# Nanobody side chains at the surface of an archaeal OB domain

The target is an OB domain-containing protein from a Candidatus Aenigmatarchaeota archaeon. All structures and binding outcomes described here come from computation, not experiment.

Target sequence: MAGFKTEPSVWRRVSEINPNLDTRVRILGKIIDPQEGFFVMDDGSGNITVSYSDESPKPEELKQGLLVRVIGFVIPSEPIELQAEIIHDMSKLNTKYLDILRS

Starting nanobody: QVQLVESGGGLVQAGGSLRLSCAASGFTGRILMMAWYRQAPGKEREWVAAIIIKGIDKRYADSVKGRFTISRDNAKNTVYLQMNSLKPEDTAVYYCNVIMRGPSGRLEDYWGQGTQVTVSA

In silico complex, binder last:
Amino acid sequence: MAGFKTEPSVWRRVSEINPNLDTRVRILGKIIDPQEGFFVMDDGSGNITVSYSDESPKPEELKQGLLVRVIGFVIPSEPIELQAEIIHDMSKLNTKYLDILRS
Amino acid sequence: QVQLVESGGGLVQAGGSLRLSCAASGFTGRILMMAWYRQAPGKEREWVAAIIIKGIDKRYADSVKGRFTISRDNAKNTVYLQMNSLKPEDTAVYYCNVIMRGPSGRLEDYWGQGTQVTVSA
């Protein structure tokens, strides 16, 4: 059967992303290199390039140091990249809840 | 309705070639990536090759570089996997994967049913 169902995203640290198995992931980290149409983010385990378009729901300003959660699709290769589906501003999140969400 | 129709699998002797096709139709959104994955019995699925739409950026797993070529017919939304110099370890069910942006702006992925490739020694 041609598959219609999109699997739920999984929480990952950047270093844990497996391009063979992971297609849709959630990652949490800080923007370290904002550019037009993409940024590099770092979550303490590694960094990853995240591409986005005007169609991706996102914060009005994607600036260096902003804490974000990205839900996106893995572009497999070396190095891996993400294509953002949604980018959430997480700057107001209580940090003790971050550990629970990541576990 | 979105449909992915895979074809081209079969039995081949080591050193031979096969060409897989995945025809995608019924989309109302924009295709962003088309890819091939494979899964051998008792093993986890693995990525094989991907083509980022507009057809410029092609990516391959190390195990298939130089032997496999991904290509796309832009007019037909069809992706191909040319598999040369096949080895018994290439034996697997090969799955087509398409990622698209739907009308709401959300990303969606679709999987085909798979086509069996069997490479005999």

Numbering runs sequentially along each chain and follows no antibody scheme.

The starting design binds through both loops and framework in the model. Binder Met33, Ile99 and Leu107 meet a hydrophobic surface around target Phe73 and Pro76. Binder Arg30 and Arg101 form salt bridges with target Glu55, and binder Arg59 with target Glu81. Framework residues 44–47 lie against target Asn20 and Leu21, while the end of CDR3 follows the target's N-terminal segment. Each candidate is built on, and compared with, the current lead, initially this design.

## Position 59 and the CDR3 loop

Candidate 1 combines R59L, L107W and E108I. Binder Arg59 pairs with target Glu81 and hydrogen-bonds to Ser77; binder Leu107 rests on target Phe73 and Glu85, and binder Glu108 grazes target Thr6 and Phe73. The candidate is expected to be a much weaker binder. No reliable pose emerges, so charge loss at 59 and crowding at 107 are only possible causes.

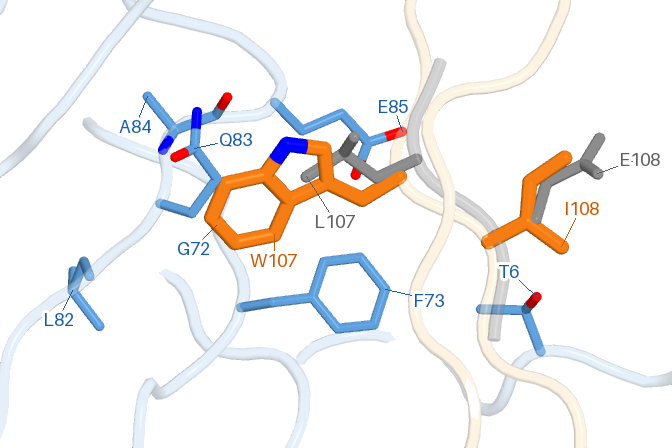
L107W and E108I overlaid on the earlier pose near target Thr6, Phe73 and Glu85, with old side chains gray, new ones orange and target residues blue. Only one of the repeated predictions is pictured each time, with dashes for its possible hydrogen bonds; the description keeps to bonds found in a majority of the models.

Candidate 2 carries R59Y and R101N, replacing the binder arginines that pair with target Glu81 and Glu55. The modelled interaction gets far weaker. The placement is uncertain, but giving up both charges plausibly hurts against these acidic partners.

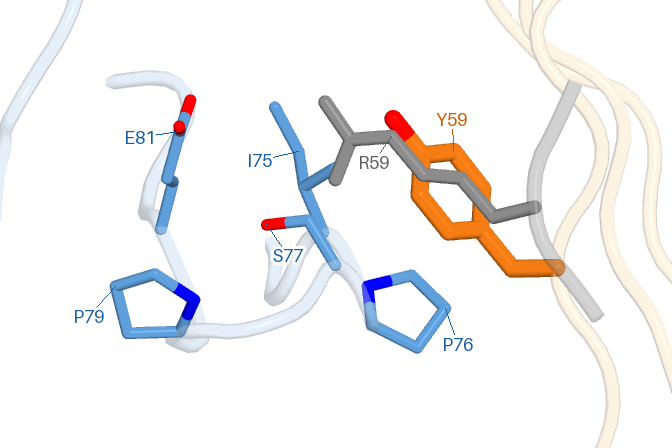
R59Y beside target Ser77 and Glu81.

Candidate 3 joins R59L to R106S and E108L. Beyond the Arg59 salt bridge, the replaced binder residues make only glancing contacts: Arg106 with target Glu85, Glu108 with target Thr6 and Phe73. The predicted effect is strongly negative. The complex is poorly defined, though leucine could not preserve the pairing with target Glu81.

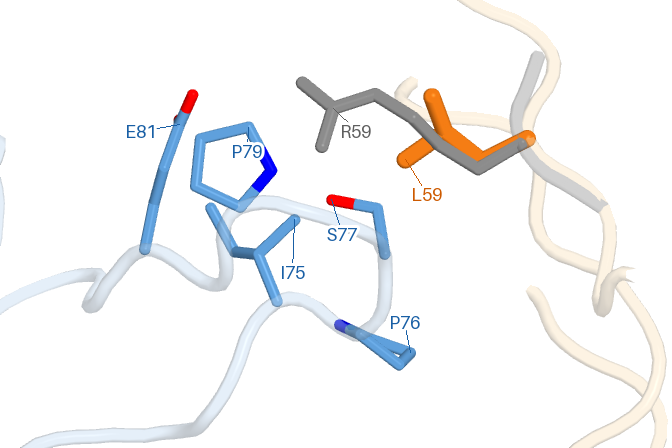
R59L superimposed on the earlier pose, near target Ser77 and Glu81.

In candidate 4, R106Y and L107K replace neighboring binder residues, one brushing target Glu85 and the other lying on target Phe73 and Glu85. Predicted binding falls sharply, and no dependable pose is found. A charge against the phenyl ring may be unfavorable, but the tyrosine could equally be responsible.

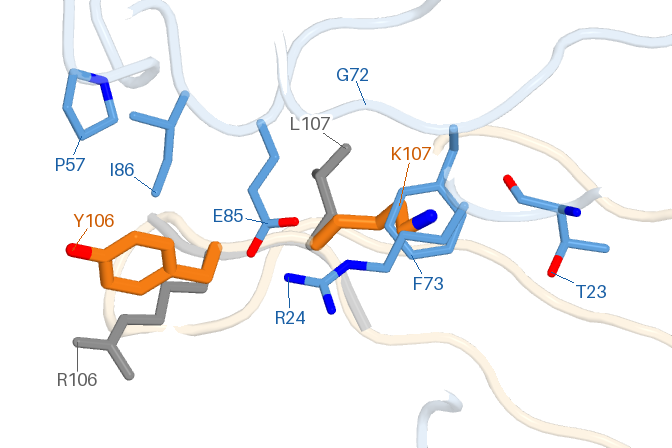
L107K and R106Y laid onto the earlier pose, with target Arg24, Phe73 and Glu85.

Candidate 5 pairs R59N, at the contact with target Ser77 and Glu81, with G105R, where binder glycine just reaches target Glu55. The modelled interaction is again much weaker, with no settled placement. A new arginine near one glutamate apparently does not replace the one removed from another, and losing glycine may also strain the loop.

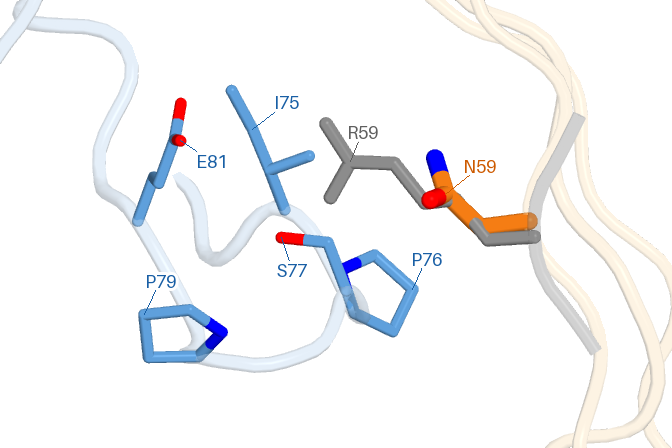
R59N near target Pro76, Ser77 and Glu81.

Candidate 6 makes R59I, G105Y and Y110T, altering the same two sites and the binder tyrosine that lies against target Phe4. It is expected to bind far more weakly. Without a trustworthy pose, the missing charge, glycine and aromatic ring cannot be weighed separately. The starting design remains the current lead.

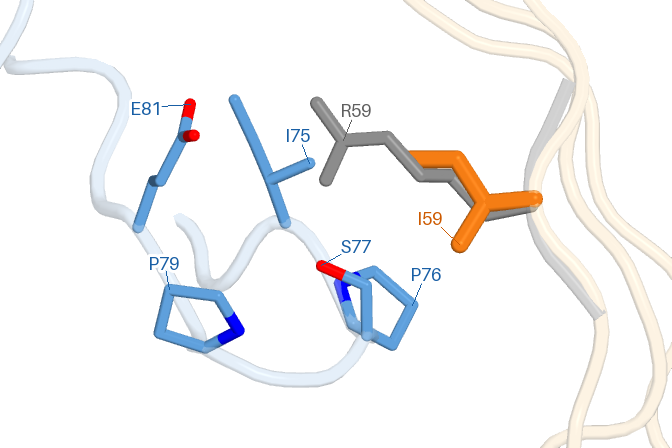
R59I placed on the earlier pose, alongside target Ser77 and Glu81.

## CDR3 and the target's N-terminal segment

Candidate 7 introduces L107N and D109Q. Binder Leu107 covers target Phe73 and Glu85, while binder Asp109 touches target Thr6 and Phe73 and makes a backbone hydrogen bond to Thr6. The predicted effect is neutral, and the lead stands. Binder Asn107 keeps both neighbors, and Gln109 bonds to target Thr23 and the Lys5 backbone, suggesting an even exchange of polar contacts.

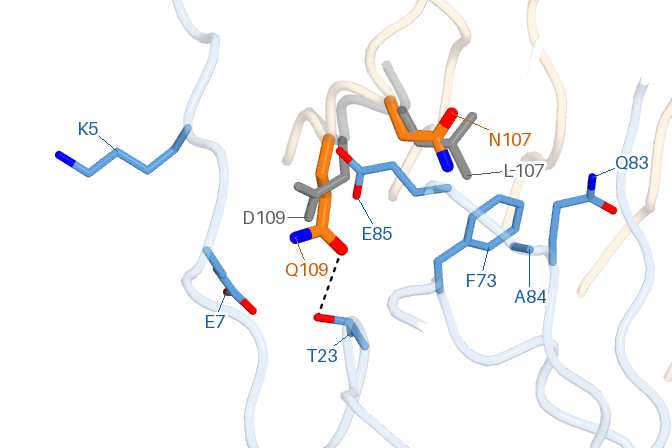
D109Q and L107N among target Lys5, Thr23, Phe73 and Glu85.

Candidate 8 tests L107M at that same Phe73 and Glu85 site, plus Y110W opposite target Phe4. The modelled interaction gets stronger, making this the current lead. Binder Met107 keeps its packing and adds a backbone hydrogen bond to target Glu85, while Trp110 spreads over target Gly3, Phe4 and Lys5. Binder Tyr37 gains contact with target Asn20, although Asp109 loses its backbone bond to target Thr6. Flexible methionine may seat the loop better, but neither change is isolated.

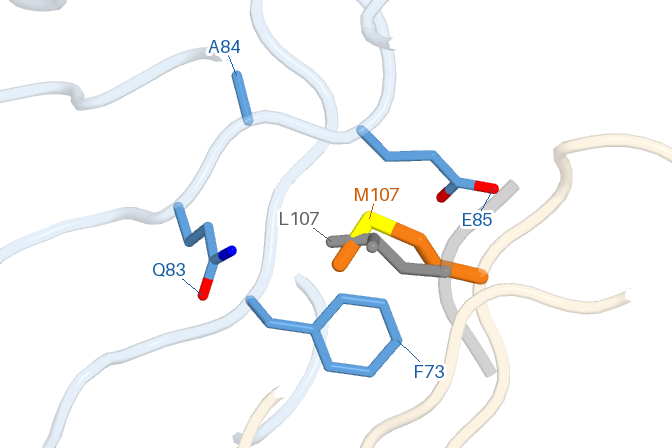
L107M against target Phe73, Gln83 and Glu85.

## Around target Phe73 and Ile75

Candidate 9 brings together M33F, I52L and I99V, whose original side chains contact target Pro76, Ile75 and Phe73, respectively. It is expected to be a stronger binder and becomes the current lead. Binder Phe33 now lies on target Phe73 and Ile75, Val99 retains Phe73, and Leu52 only skims Ile75. Binder Trp47 and Ala50 gain contacts with target Pro19 and Pro76, respectively. An aromatic ring beside a smaller aliphatic residue may fit this hydrophobic surface more closely.

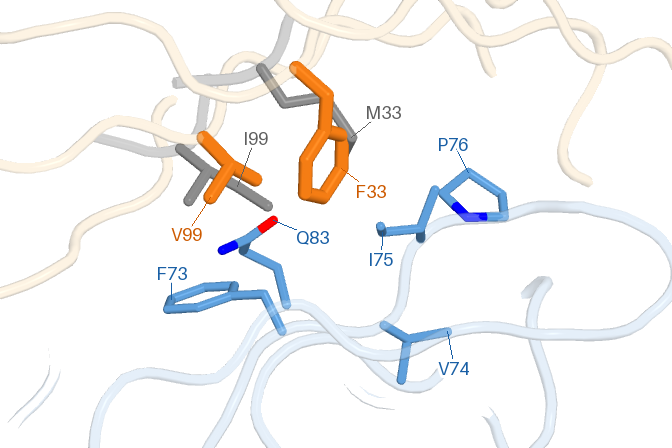
M33F and I99V facing target Phe73, Ile75 and Pro76.

Candidate 10 comprises L32W, R106Y and D109M. Binder Leu32 and Arg106 lightly touch target Gln83 and Glu85, respectively, and Asp109 rests on target Phe73. The predicted effect is large and negative. Binder Met109 gains contacts with target Thr6 and Thr23, but Trp32 only grazes target Ser53 and Glu55, and Tyr106 finds no lasting partner. Binder Arg101 loses hydrogen bonds to target Ser56 and Ala84, so the bulky rings may disturb their neighbors.

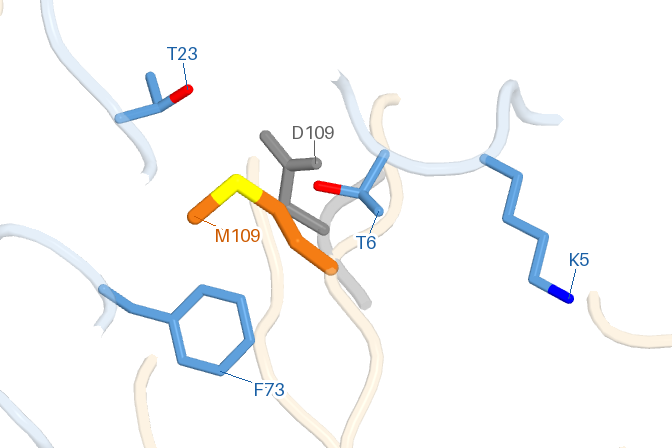
D109M near target Thr6, Thr23 and Phe73.

Candidate 11 makes L52F, R106H and M107N. Binder Leu52 and Arg106 sit at the fringes of target Ile75 and Glu85. Binder Met107 contacts target Phe73, Gln83 and Glu85, with backbone bonds to Arg24 and Glu85. The modelled interaction weakens greatly, leaving no credible pose. Since Asn107 was tolerated in candidate 7, the cause may be another change or the combination.

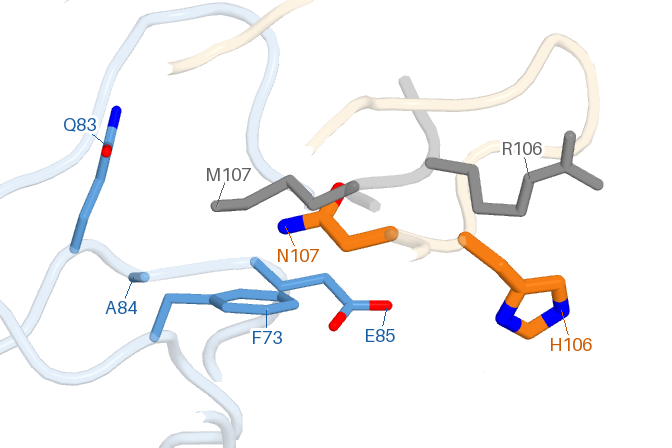
M107N and R106H beside target Phe73, Gln83 and Glu85.

Candidate 12 couples I56G, at a binder position without persistent target contact, with W110Y, which replaces the tryptophan on target Gly3 and Phe4. The predicted effect is positive, and it takes over as the current lead. Binder Tyr110 keeps Phe4 and Gly56 touches nothing consistently; binder Leu52 settles onto target Ile75, while Arg59 loses its hydrogen bond to target Ser77. These contacts do not clearly explain the gain, though glycine might relax CDR2.

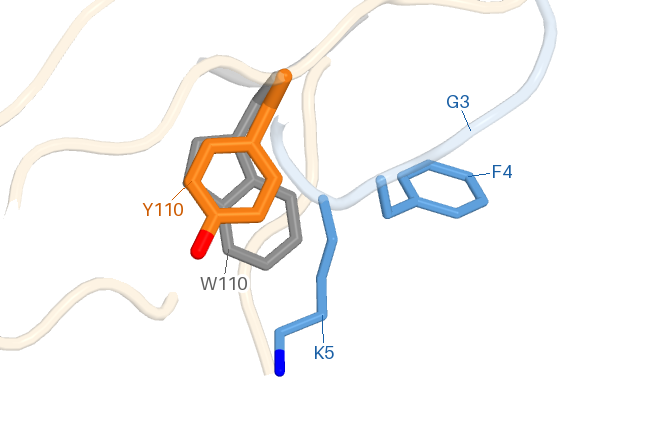
W110Y next to target Gly3, Phe4 and Lys5.

## The contacts with target Glu55 and Glu81

Candidate 13 applies R59K and R101N. Binder Arg59 pairs with target Glu81; Arg101 pairs with target Glu55 and hydrogen-bonds to Ser56 and the Ala84 backbone. Predicted binding is essentially unchanged, so the lead stays. Binder Lys59 preserves its salt bridge, and Asn101 hydrogen-bonds to target Glu55. Candidate 2 also had Asn101, so the contrast points to the value of charge at 59, although the backgrounds differ.

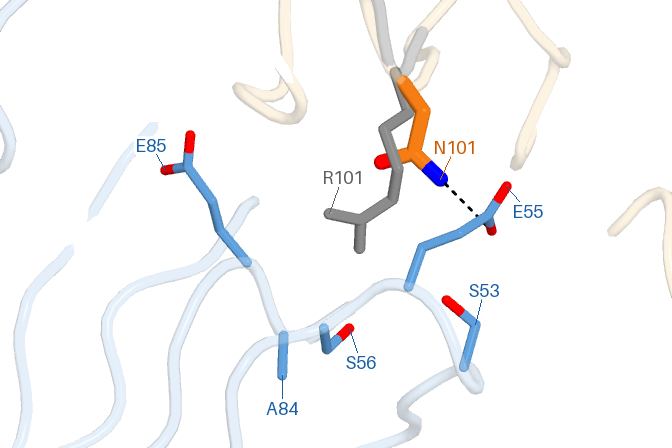
R101N near target Glu55, Ser56 and Ala84.

Candidate 14 replaces the same two arginines through R59A and R101Y. It is expected to be a weaker binder and is set aside. Binder Ala59 still touches target Ser77, and Tyr101 bonds to target Ser53 and Ser56, but both salt bridges disappear, as do binder Met107's backbone bonds. Lost charge pairing is a likely contributor.

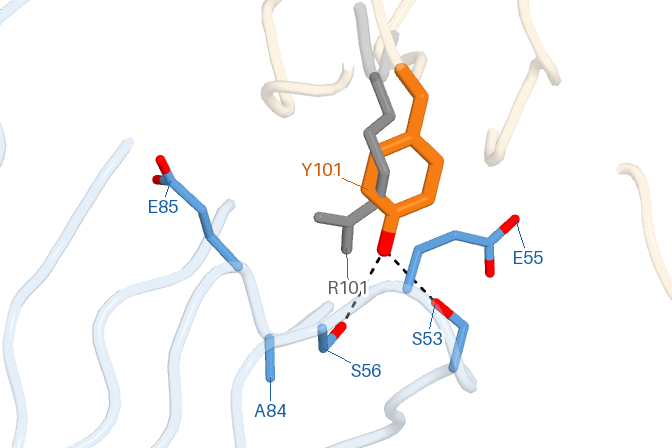
R101Y with target Ser53, Glu55 and Ser56.

## Position 109 and target Thr6

Candidate 15 contains R106H and D109A. Binder Arg106 sits near the likewise positive target Arg24, and Asp109 hydrogen-bonds to target Thr6 and touches Phe73. The modelled interaction holds about steady, and the lead is retained. Binder His106 bonds to target Glu85, while Ala109 holds Thr6 through its backbone, suggesting that the carboxylate is dispensable.

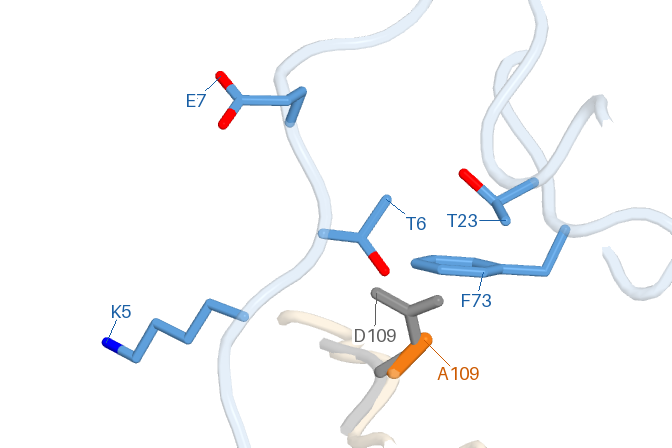
D109A beside target Thr6 and Phe73.

Candidate 16 combines L52I, K58P and D109A. Binder Leu52 contacts target Ile75, Lys58 has no regular partner, and Asp109 engages target Thr6 and Phe73. Again the predicted effect is negligible, and the lead is unchanged. Binder Ile52 keeps Ile75, Pro58 stays out of contact, and Ala109 retains only Phe73. The Thr6 bonds thus appear to contribute little here.

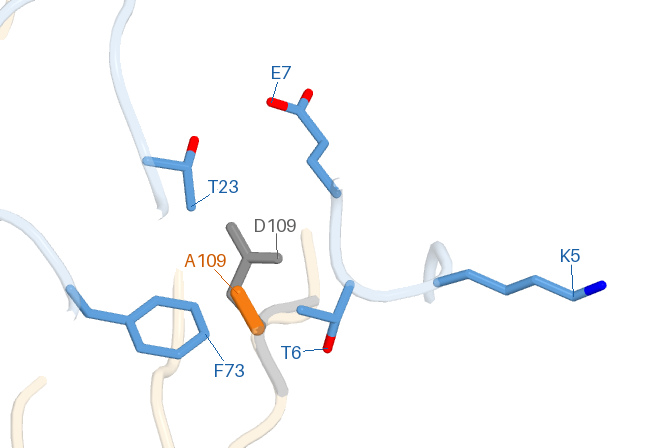
D109A with target Lys5, Thr6 and Phe73.

Candidate 17 carries F33V, R101I and D109I. These alter the binder's ring on target Phe73 and Ile75, its arginine at target Glu55, and its aspartate at target Thr6. The modelled interaction gets weaker. Binder Val33 hardly reaches Phe73, Ile101 touches Glu55 without bonding, and Ile109 lies on target Arg24 and Phe73. Binder Met107 also leaves Phe73, so poorer coverage of that ring and lost polar bonds probably both matter.

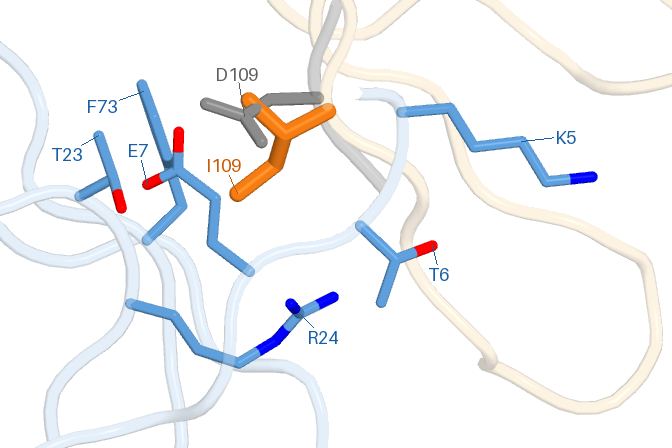
D109I near target Thr6, Arg24 and Phe73.

## The resulting complex

Candidate 12 is the best design overall. It differs from the start by M33F, I52L, I56G, I99V and L107M, and is expected to be a much stronger binder, with a confidently modelled interface.

Its sequence: QVQLVESGGGLVQAGGSLRLSCAASGFTGRILFMAWYRQAPGKEREWVAAILIKGGDKRYADSVKGRFTISRDNAKNTVYLQMNSLKPEDTAVYYCNVVMRGPSGRMEDYWGQGTQVTVSA

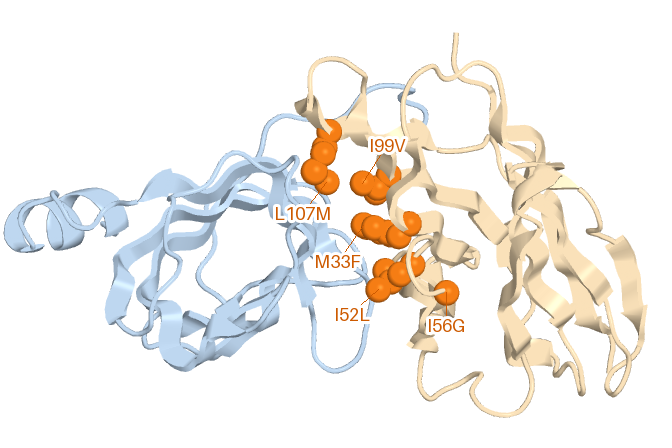
The whole final complex, with the target pale blue, the binder pale orange and side chains that differ from the start as orange spheres.

## What this target wants

The predictions favor hydrophobic coverage of target Phe73, Ile75 and Pro76: phenylalanine at binder position 33, compact aliphatic residues at 50, 52 and 99, and methionine at 107. Because changes came in groups, individual contributions remain inferences. Binder Tyr110 suffices against target Phe4, and framework Tyr37, Arg45 and Trp47 support the target loop around Asn20.

They also favor arginine or lysine at binder position 59, facing target Glu81. At target Glu55, binder Arg30 supplies a salt bridge, and position 101 suits arginine or, alongside Lys59, asparagine. Position 109 tolerates aspartate, alanine or glutamine.

The patterns to avoid, each seen only in combinations predicted to bind more weakly, are a neutral residue at 59, a small one at 33, tryptophan or lysine at 107, tyrosine at 106, and bulky replacements for Leu32 or Gly105.